Researcher: The target is a hemerythrin domain-containing protein from a Nitrospinota bacterium.

Target sequence: MKRSQELIRFSREHHPALVLARRVKLNAPGGGVFKRLAGEFPAKWKKEIAPHFAEEERSILPRLVAAGATELAERLQRDHAELRRLSTQAMGGDAAALKEFGKLIYDHIRFEERVLFPYYEKLTGLF

Starting nanobody, numbered sequentially: QVQLQESGGGLVQAGSSLRLACAATGSTSGIVIMGWYRQAPGKQRGMVAIINTFGDAKYADSVKGRFTISRDNAKNTVYLQMNSLKPEDTATYYCHALSVIVGRGGIYDYNYWGQGTQVTVSS

Structure prediction before any mutation:
Amino acid sequence: MKRSQELIRFSREHHPALVLARRVKLNAPGGGVFKRLAGEFPAKWKKEIAPHFAEEERSILPRLVAAGATELAERLQRDHAELRRLSTQAMGGDAAALKEFGKLIYDHIRFEERVLFPYYEKLTGLF
Amino acid sequence: QVQLQESGGGLVQAGSSLRLACAATGSTSGIVIMGWYRQAPGKQRGMVAIINTFGDAKYADSVKGRFTISRDNAKNTVYLQMNSLKPEDTATYYCHALSVIVGRGGIYDYNYWGQGTQVTVSS
Repeated sequence: MKRSQELIRFSREHHPALVLARRVKLNAPGGGVFKRLAGEFPAKWKKEIAPHFAEEERSILPRLVAAGATELAERLQRDHAELRRLSTQAMGGDAAALKEFGKLIYDHIRFEERVLFPYYEKLTGLF
Repeated sequence: QVQLQESGGGLVQAGSSLRLACAATGSTSGIVIMGWYRQAPGKQRGMVAIINTFGDAKYADSVKGRFTISRDNAKNTVYLQMNSLKPEDTATYYCHALSVIVGRGGIYDYNYWGQGTQVTVSS
């Protein structure tokens, strides 16, 4: 892990979302475990995931744009927009949307950990 | 891909100033850090000053207060203003650029070096 305090905090916040993504992946919609996950999802979204996205957008996105890292900035925004759309549908009771949320949040977190955060540390650091 | 061209070296007396410039051309969009390194005969190449896209800079202790690095992002050019030059600053000065390219499976670092420009400071 890189030594930026801000990125260490963001990476720690990814762990509960990865756990959610794994449990959604492993359980069929209509099964009891999946129904419990769907019941817990609104609180996880409102208290943890949505604030995390907002903070990334306040902290990371402006520097990506200023540096001309257009592809990374656009992907961050598109993934967050789609995850927000899926979260709304999932909280409305759409089990397929929660399933798709789990797939996309997993891929999004892997993008951030493997690509975005390492890039951002090199962009803002001095080595 | 990225070519670095240094200019501004020369022979000067101690106490003089010089300004080095390094222009980057080619595939420059991925450059995140530019800087200057120097190498005297029999020594290893060492960092002098580096600067990121946002103007944050780091200096070797031996040049702090005397050298100033700056960067023109629109021209992809980095400058080193060297004041109060000393004989121990005598070296070949190399421009360096770190380019970071996003690819499948991660990021990839590419280091580019100029051919070097000689700075000689006589007492």

Modeller: All structures and outcomes here are computed, so they are plausible but untested by experiment.

Researcher: The first variant combines F54S, V100I and I107A. In the nanobody, CDR2's Phe54 rests on target Arg63, Leu123 and Thr124. In CDR3, Val100 meets target Tyr119 and Lys122, while Ile107 covers those plus Val115 and Pro118. What happens?

Modeller: It is predicted to bind far worse, and the model cannot place it reliably. Shrinking two hydrophobic side chains probably removes too much contact, though no single substitution can be blamed. The starting sequence remains the working design.

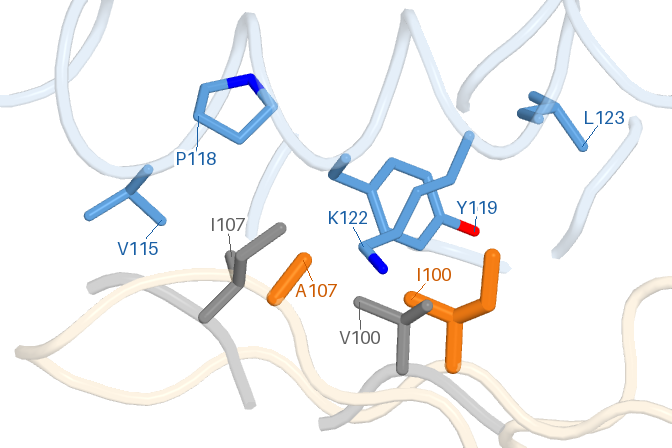
I107A and V100I near target Val115, Pro118, Tyr119 and Lys122, with old side chains gray, new ones orange and target residues blue. These views use one predicted model apiece and draw its polar contacts as dashes; the text goes by what most predictions agree on, which may be fewer bonds.

Researcher: What about I33R with T53V? Ile33, in CDR1, only grazes target Lys122 and the tail from Gly125 to Phe127. Thr53, in CDR2, brushes target Leu123.

Modeller: The pair comes out ahead in the prediction and enters the working design. Arg33 lies against target Phe127 and hydrogen-bonds to its backbone, Val53 lightly touches target Ala67 and Leu123, and nanobody Asp56 gains contact with target Leu126. Arginine's reach may secure the tail, but valine could also contribute.

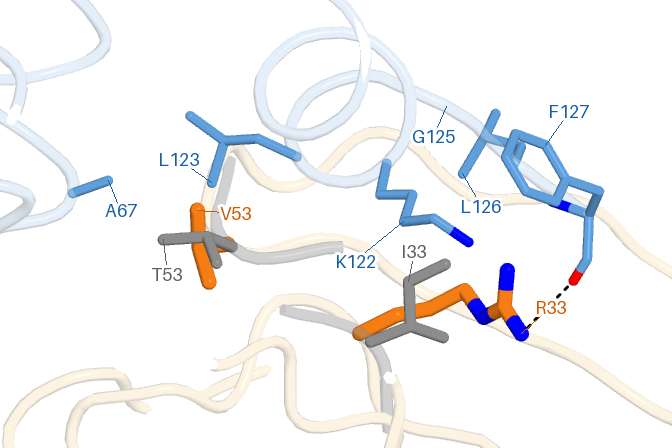
I33R and T53V with target Ala67, Leu123, Leu126 and Phe127.

Researcher: And K58R? Lys58, in CDR2, leans on target Leu126.

Modeller: That is predicted to be neutral, so Lys58 stays. Arginine keeps the contact and adds a hydrogen bond to that leucine's backbone, without evident benefit. Either long, basic side chain seems adequate.

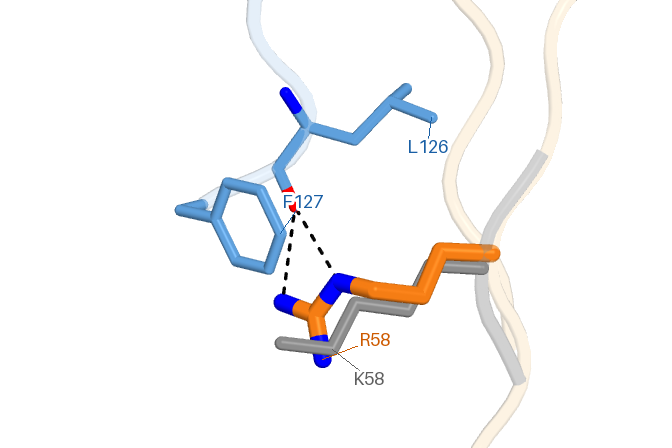
K58R beside target Leu126 and Phe127.

Researcher: CDR2's Asn52 hydrogen-bonds to the backbone of target Thr124 and sits against Leu126. How does N52S fare?

Modeller: It is predicted to bind worse and is dropped. Serine only skims target Leu123 and Leu126, and nanobody Asp56 loses its Leu126 contact. Serine is probably too short to reach the backbone as the amide does.

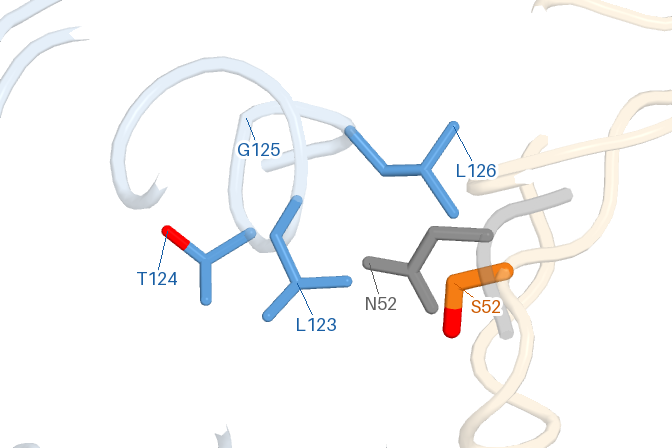
N52S beside target Leu123, Thr124 and Leu126.

Researcher: Take I50L with I107R. Ile50, in CDR2, supports target Leu126 and Phe127, and Ile107 covers the helical patch from Val115 to Lys122.

Modeller: This falls far behind in the prediction, and neither is kept. Leu50 hardly reaches the tail. Arg107 retains only target Pro118 and brings positive charge close to target Lys122, against which nanobody Asp109 no longer packs. Lost hydrophobic contact and charge repulsion may both matter.

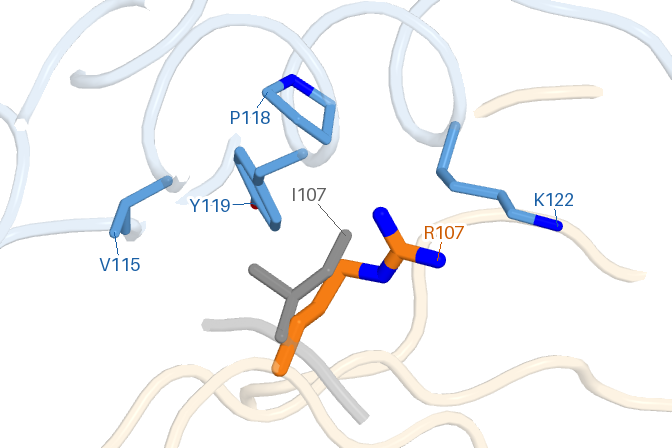
I107R among target Val115, Pro118, Tyr119 and Lys122.

Researcher: How about F54Q and D56G, both in CDR2? Phe54 spans target Arg63, Leu123 and Thr124, and Asp56 touches target Leu126.

Modeller: Together they are predicted to be strongly deleterious, so both are discarded. Gln54 keeps only Thr124, and Gly56 scarcely meets Leu126. Nanobody Val32 and Ile50 also lose target Tyr119 and Phe127, respectively. A polar amide probably covers this site poorly, and glycine may loosen the loop.

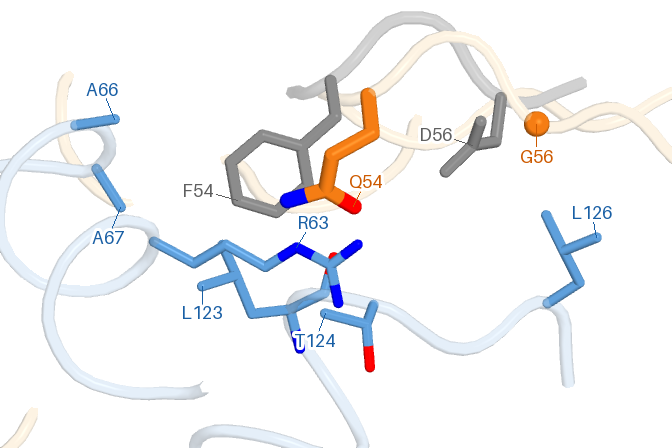
F54Q and D56G near target Arg63, Leu123, Thr124 and Leu126.

Researcher: Consider N52D with V100G. Asn52 bonds to the target's Thr124 backbone, and Val100 rests on its Tyr119 and Lys122.

Modeller: Predicted binding is much worse, with no dependable binding arrangement, and the working design stands. Aspartate cannot donate asparagine's side-chain hydrogen bond, and glycine has no side chain to pack. Either loss could be responsible.

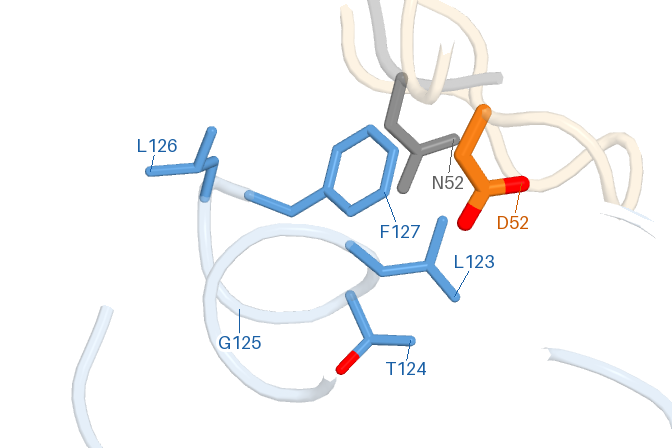
N52D beside the target stretch from Leu123 to Phe127.

Researcher: What of R33I, F54V and G106A? Arg33 holds target Phe127, Phe54 sits on target Arg63, Leu123 and Thr124, and CDR3's Gly106 grazes target Arg114 and Val115.

Modeller: The trio comes out well behind in the prediction and is set aside. Ile33 loses the tail hydrogen bond, Val54 makes no stable contact, and Ala106 just brushes Val115. Nanobody Val53 settles onto target Ala67 and Leu123, apparently without compensating. Lost reach at 33 and 54 is a plausible cause.

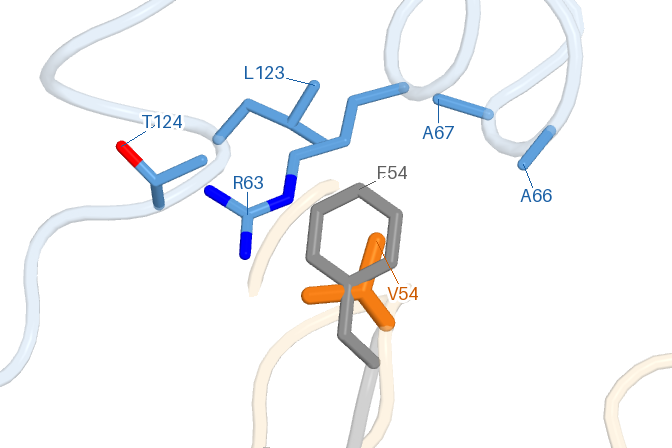
F54V near target Arg63, Leu123 and Thr124.

Researcher: What does I107Q do alone? The isoleucine contacts target Val115, Pro118, Tyr119 and Lys122.

Modeller: It is predicted to be deleterious, so isoleucine stays. Glutamine keeps Pro118 and Tyr119, even hydrogen-bonding to the tyrosine's backbone, but gives up Val115 and Lys122. Hydrophobic coverage seems worth more here than that bond.

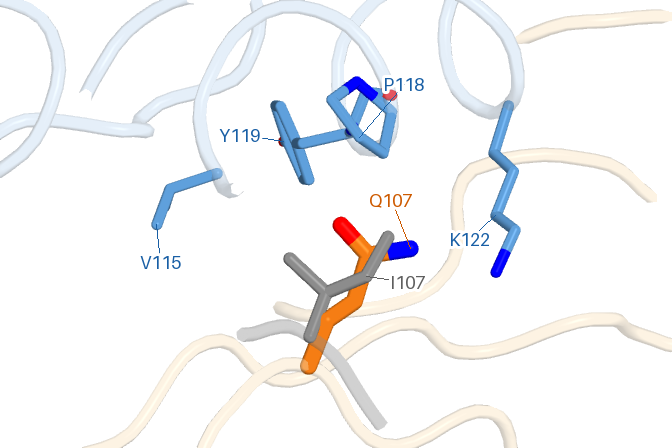
I107Q against target Val115, Pro118, Tyr119 and Lys122.

Researcher: And F54H with A57T? Phe54 has its contacts with target Arg63, Leu123 and Thr124, while CDR2's Ala57 is only just touching target Leu126.

Modeller: The prediction puts this variant behind, and it is not adopted. His54 meets Leu123 and Arg63, bonding to the latter's backbone, but loses Thr124. Thr57 skims target Phe127, and nanobody Asn52 shifts its bond from target Thr124 to Leu123. The more polar ring may fit less well, though threonine's effect cannot be separated.

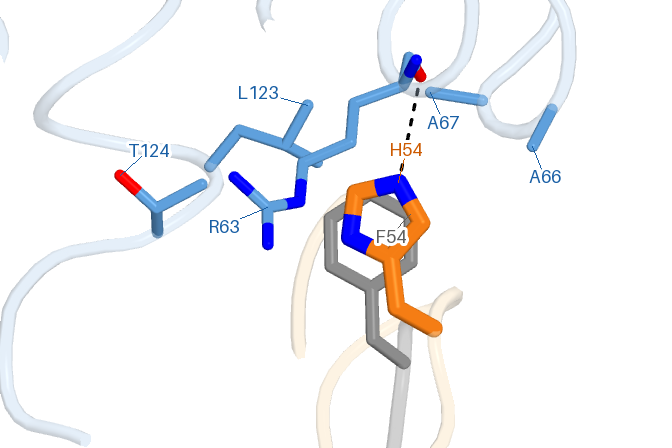
F54H near target Arg63, Leu123 and Thr124.

Researcher: CDR3's Val102 lies against target Leu72 and Val115. What follows from V102P?

Modeller: It is predicted to bind better, and proline joins the working design. Pro102 keeps Leu72 and trades Val115 for target Tyr119. Nanobody Ile50 and Asp109 lose packing against target Phe127 and Lys122, respectively, so contacts alone do not explain the gain. Proline may stiffen the loop in a suitable shape.

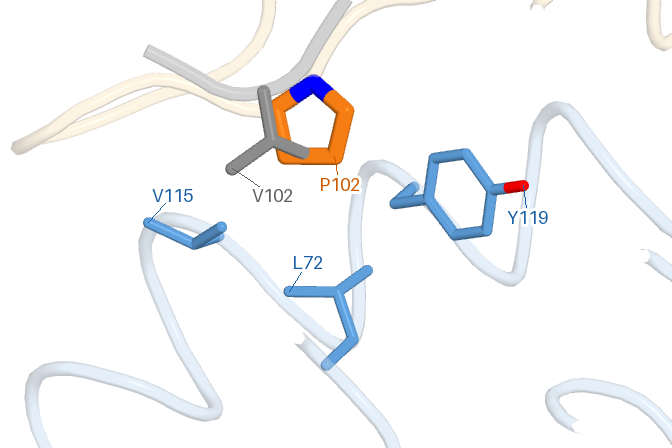
V102P with target Leu72, Val115 and Tyr119.

Researcher: What about I107L, replacing the isoleucine on target Val115, Pro118, Tyr119 and Lys122 with its isomer?

Modeller: Leucine is predicted to bind worse and is not retained. It misses Val115, and nanobody Pro102 loses target Tyr119, although Asp109 packs against target Lys122 again. Being hydrophobic is apparently not enough, and isoleucine's branching near the backbone probably matters.

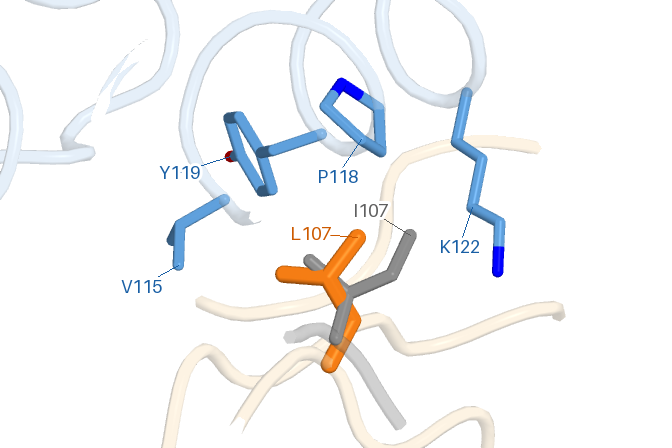
I107L against target Val115, Pro118, Tyr119 and Lys122.

Researcher: Consider F54Y with D109E. Phe54 still covers target Arg63, Leu123 and Thr124, and CDR3's Asp109 forms a salt bridge with target Lys122.

Modeller: They come out level in the prediction, leaving the working design unchanged. Tyr54 keeps those contacts and bonds to Arg63's backbone. Glu109 preserves the bridge and packs against Lys122, which nanobody Ile107 no longer does. These look like roughly equivalent replacements.

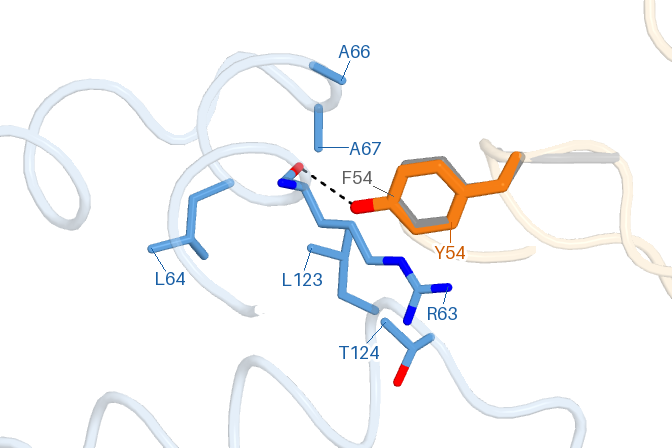
F54Y near target Arg63, Leu123 and Thr124.

Researcher: How do F54L, G105D and D109E fare together? Phe54 and Asp109 start with those same partners, and CDR3's Gly105 grazes target Arg114 and Val115.

Modeller: The combination is predicted to be beneficial, and all three enter the working design. Leu54 nestles against target Arg63, Ala66 and Leu123. Asp105 makes a salt bridge with target Arg114, and Glu109 bridges to and packs on target Lys122. Nanobody Val53 gains target Ala67, while Asn52 moves its bond to the target's Leu123 backbone. Leucine's fit and the added charge pair are both plausible reasons, but neither is isolated.

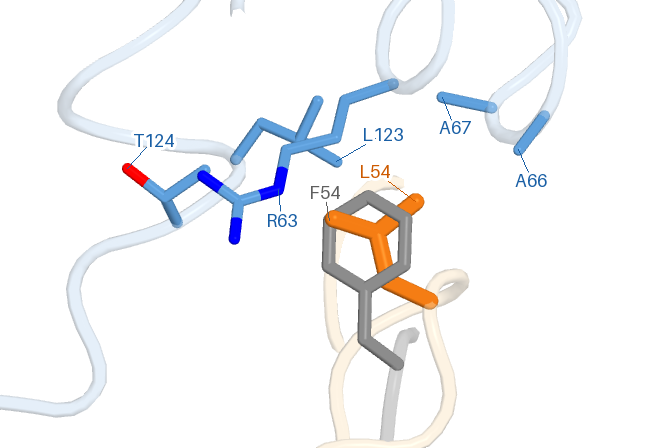
F54L with target Arg63, Ala66, Ala67, Leu123 and Thr124.

Researcher: And G103K? Gly103, in CDR3, makes only glancing contact with target Val115.

Modeller: Predicted binding is about the same, so glycine stays. Lysine likewise just brushes Val115. The bridge from nanobody Asp105 to target Arg114 disappears, suggesting that it is not essential.

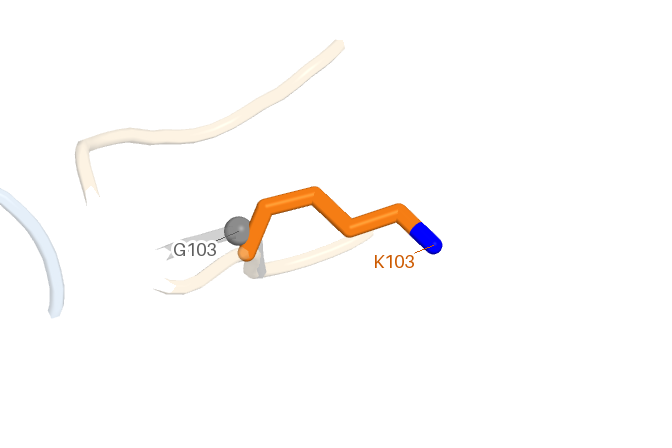
G103K, with no target residue close enough to be drawn.

Researcher: Which design is best overall?

Modeller: The working design carrying I33R, T53V, F54L, V102P, G105D and D109E. It is predicted to bind far better than the start, with a confidently modelled interface.

Final sequence: QVQLQESGGGLVQAGSSLRLACAATGSTSGIVRMGWYRQAPGKQRGMVAIINVLGDAKYADSVKGRFTISRDNAKNTVYLQMNSLKPEDTATYYCHALSVIPGRDGIYEYNYWGQGTQVTVSS

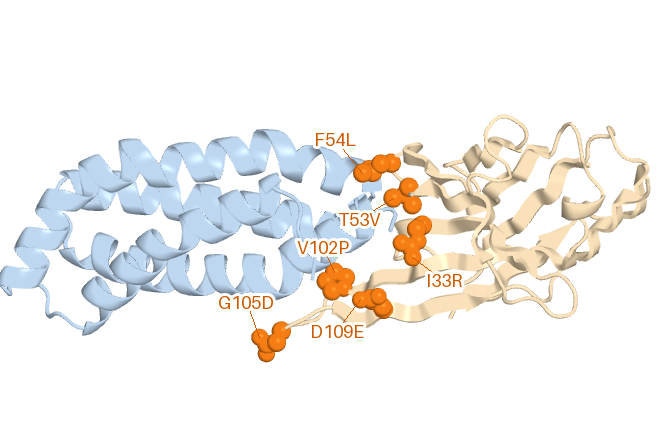
The final complex, with the target pale blue, the nanobody pale orange and side chains that differ from the start as orange spheres.

Researcher: What does this target want from a binder?

Modeller: The predictions favor hydrophobic coverage of its last helix and neighboring surface. That means nanobody Ile107 on target Val115, Pro118 and Tyr119, Val100 on Tyr119 and Lys122, and Pro102 on Leu72. Position 54 suits leucine, phenylalanine or tyrosine against target Arg63 and Leu123.

At the target's tail, they favor nanobody Asn52 bonding to the backbone, with Ile50 and either lysine or arginine at 58 against Leu126. Arg33 and Val53 help as a pair, though Arg33 is not among the final design's main contacts. Acidic residues at 105 and 109 complement target Arg114 and Lys122.

The predictions argue against shortening Asn52 or replacing Ile107, even with leucine. From combined substitutions, they also caution against small or strongly polar residues at 54, glycine at 100 and positive charge beside target Lys122. An added hydrogen bond is not expected to make up for lost hydrophobic fit.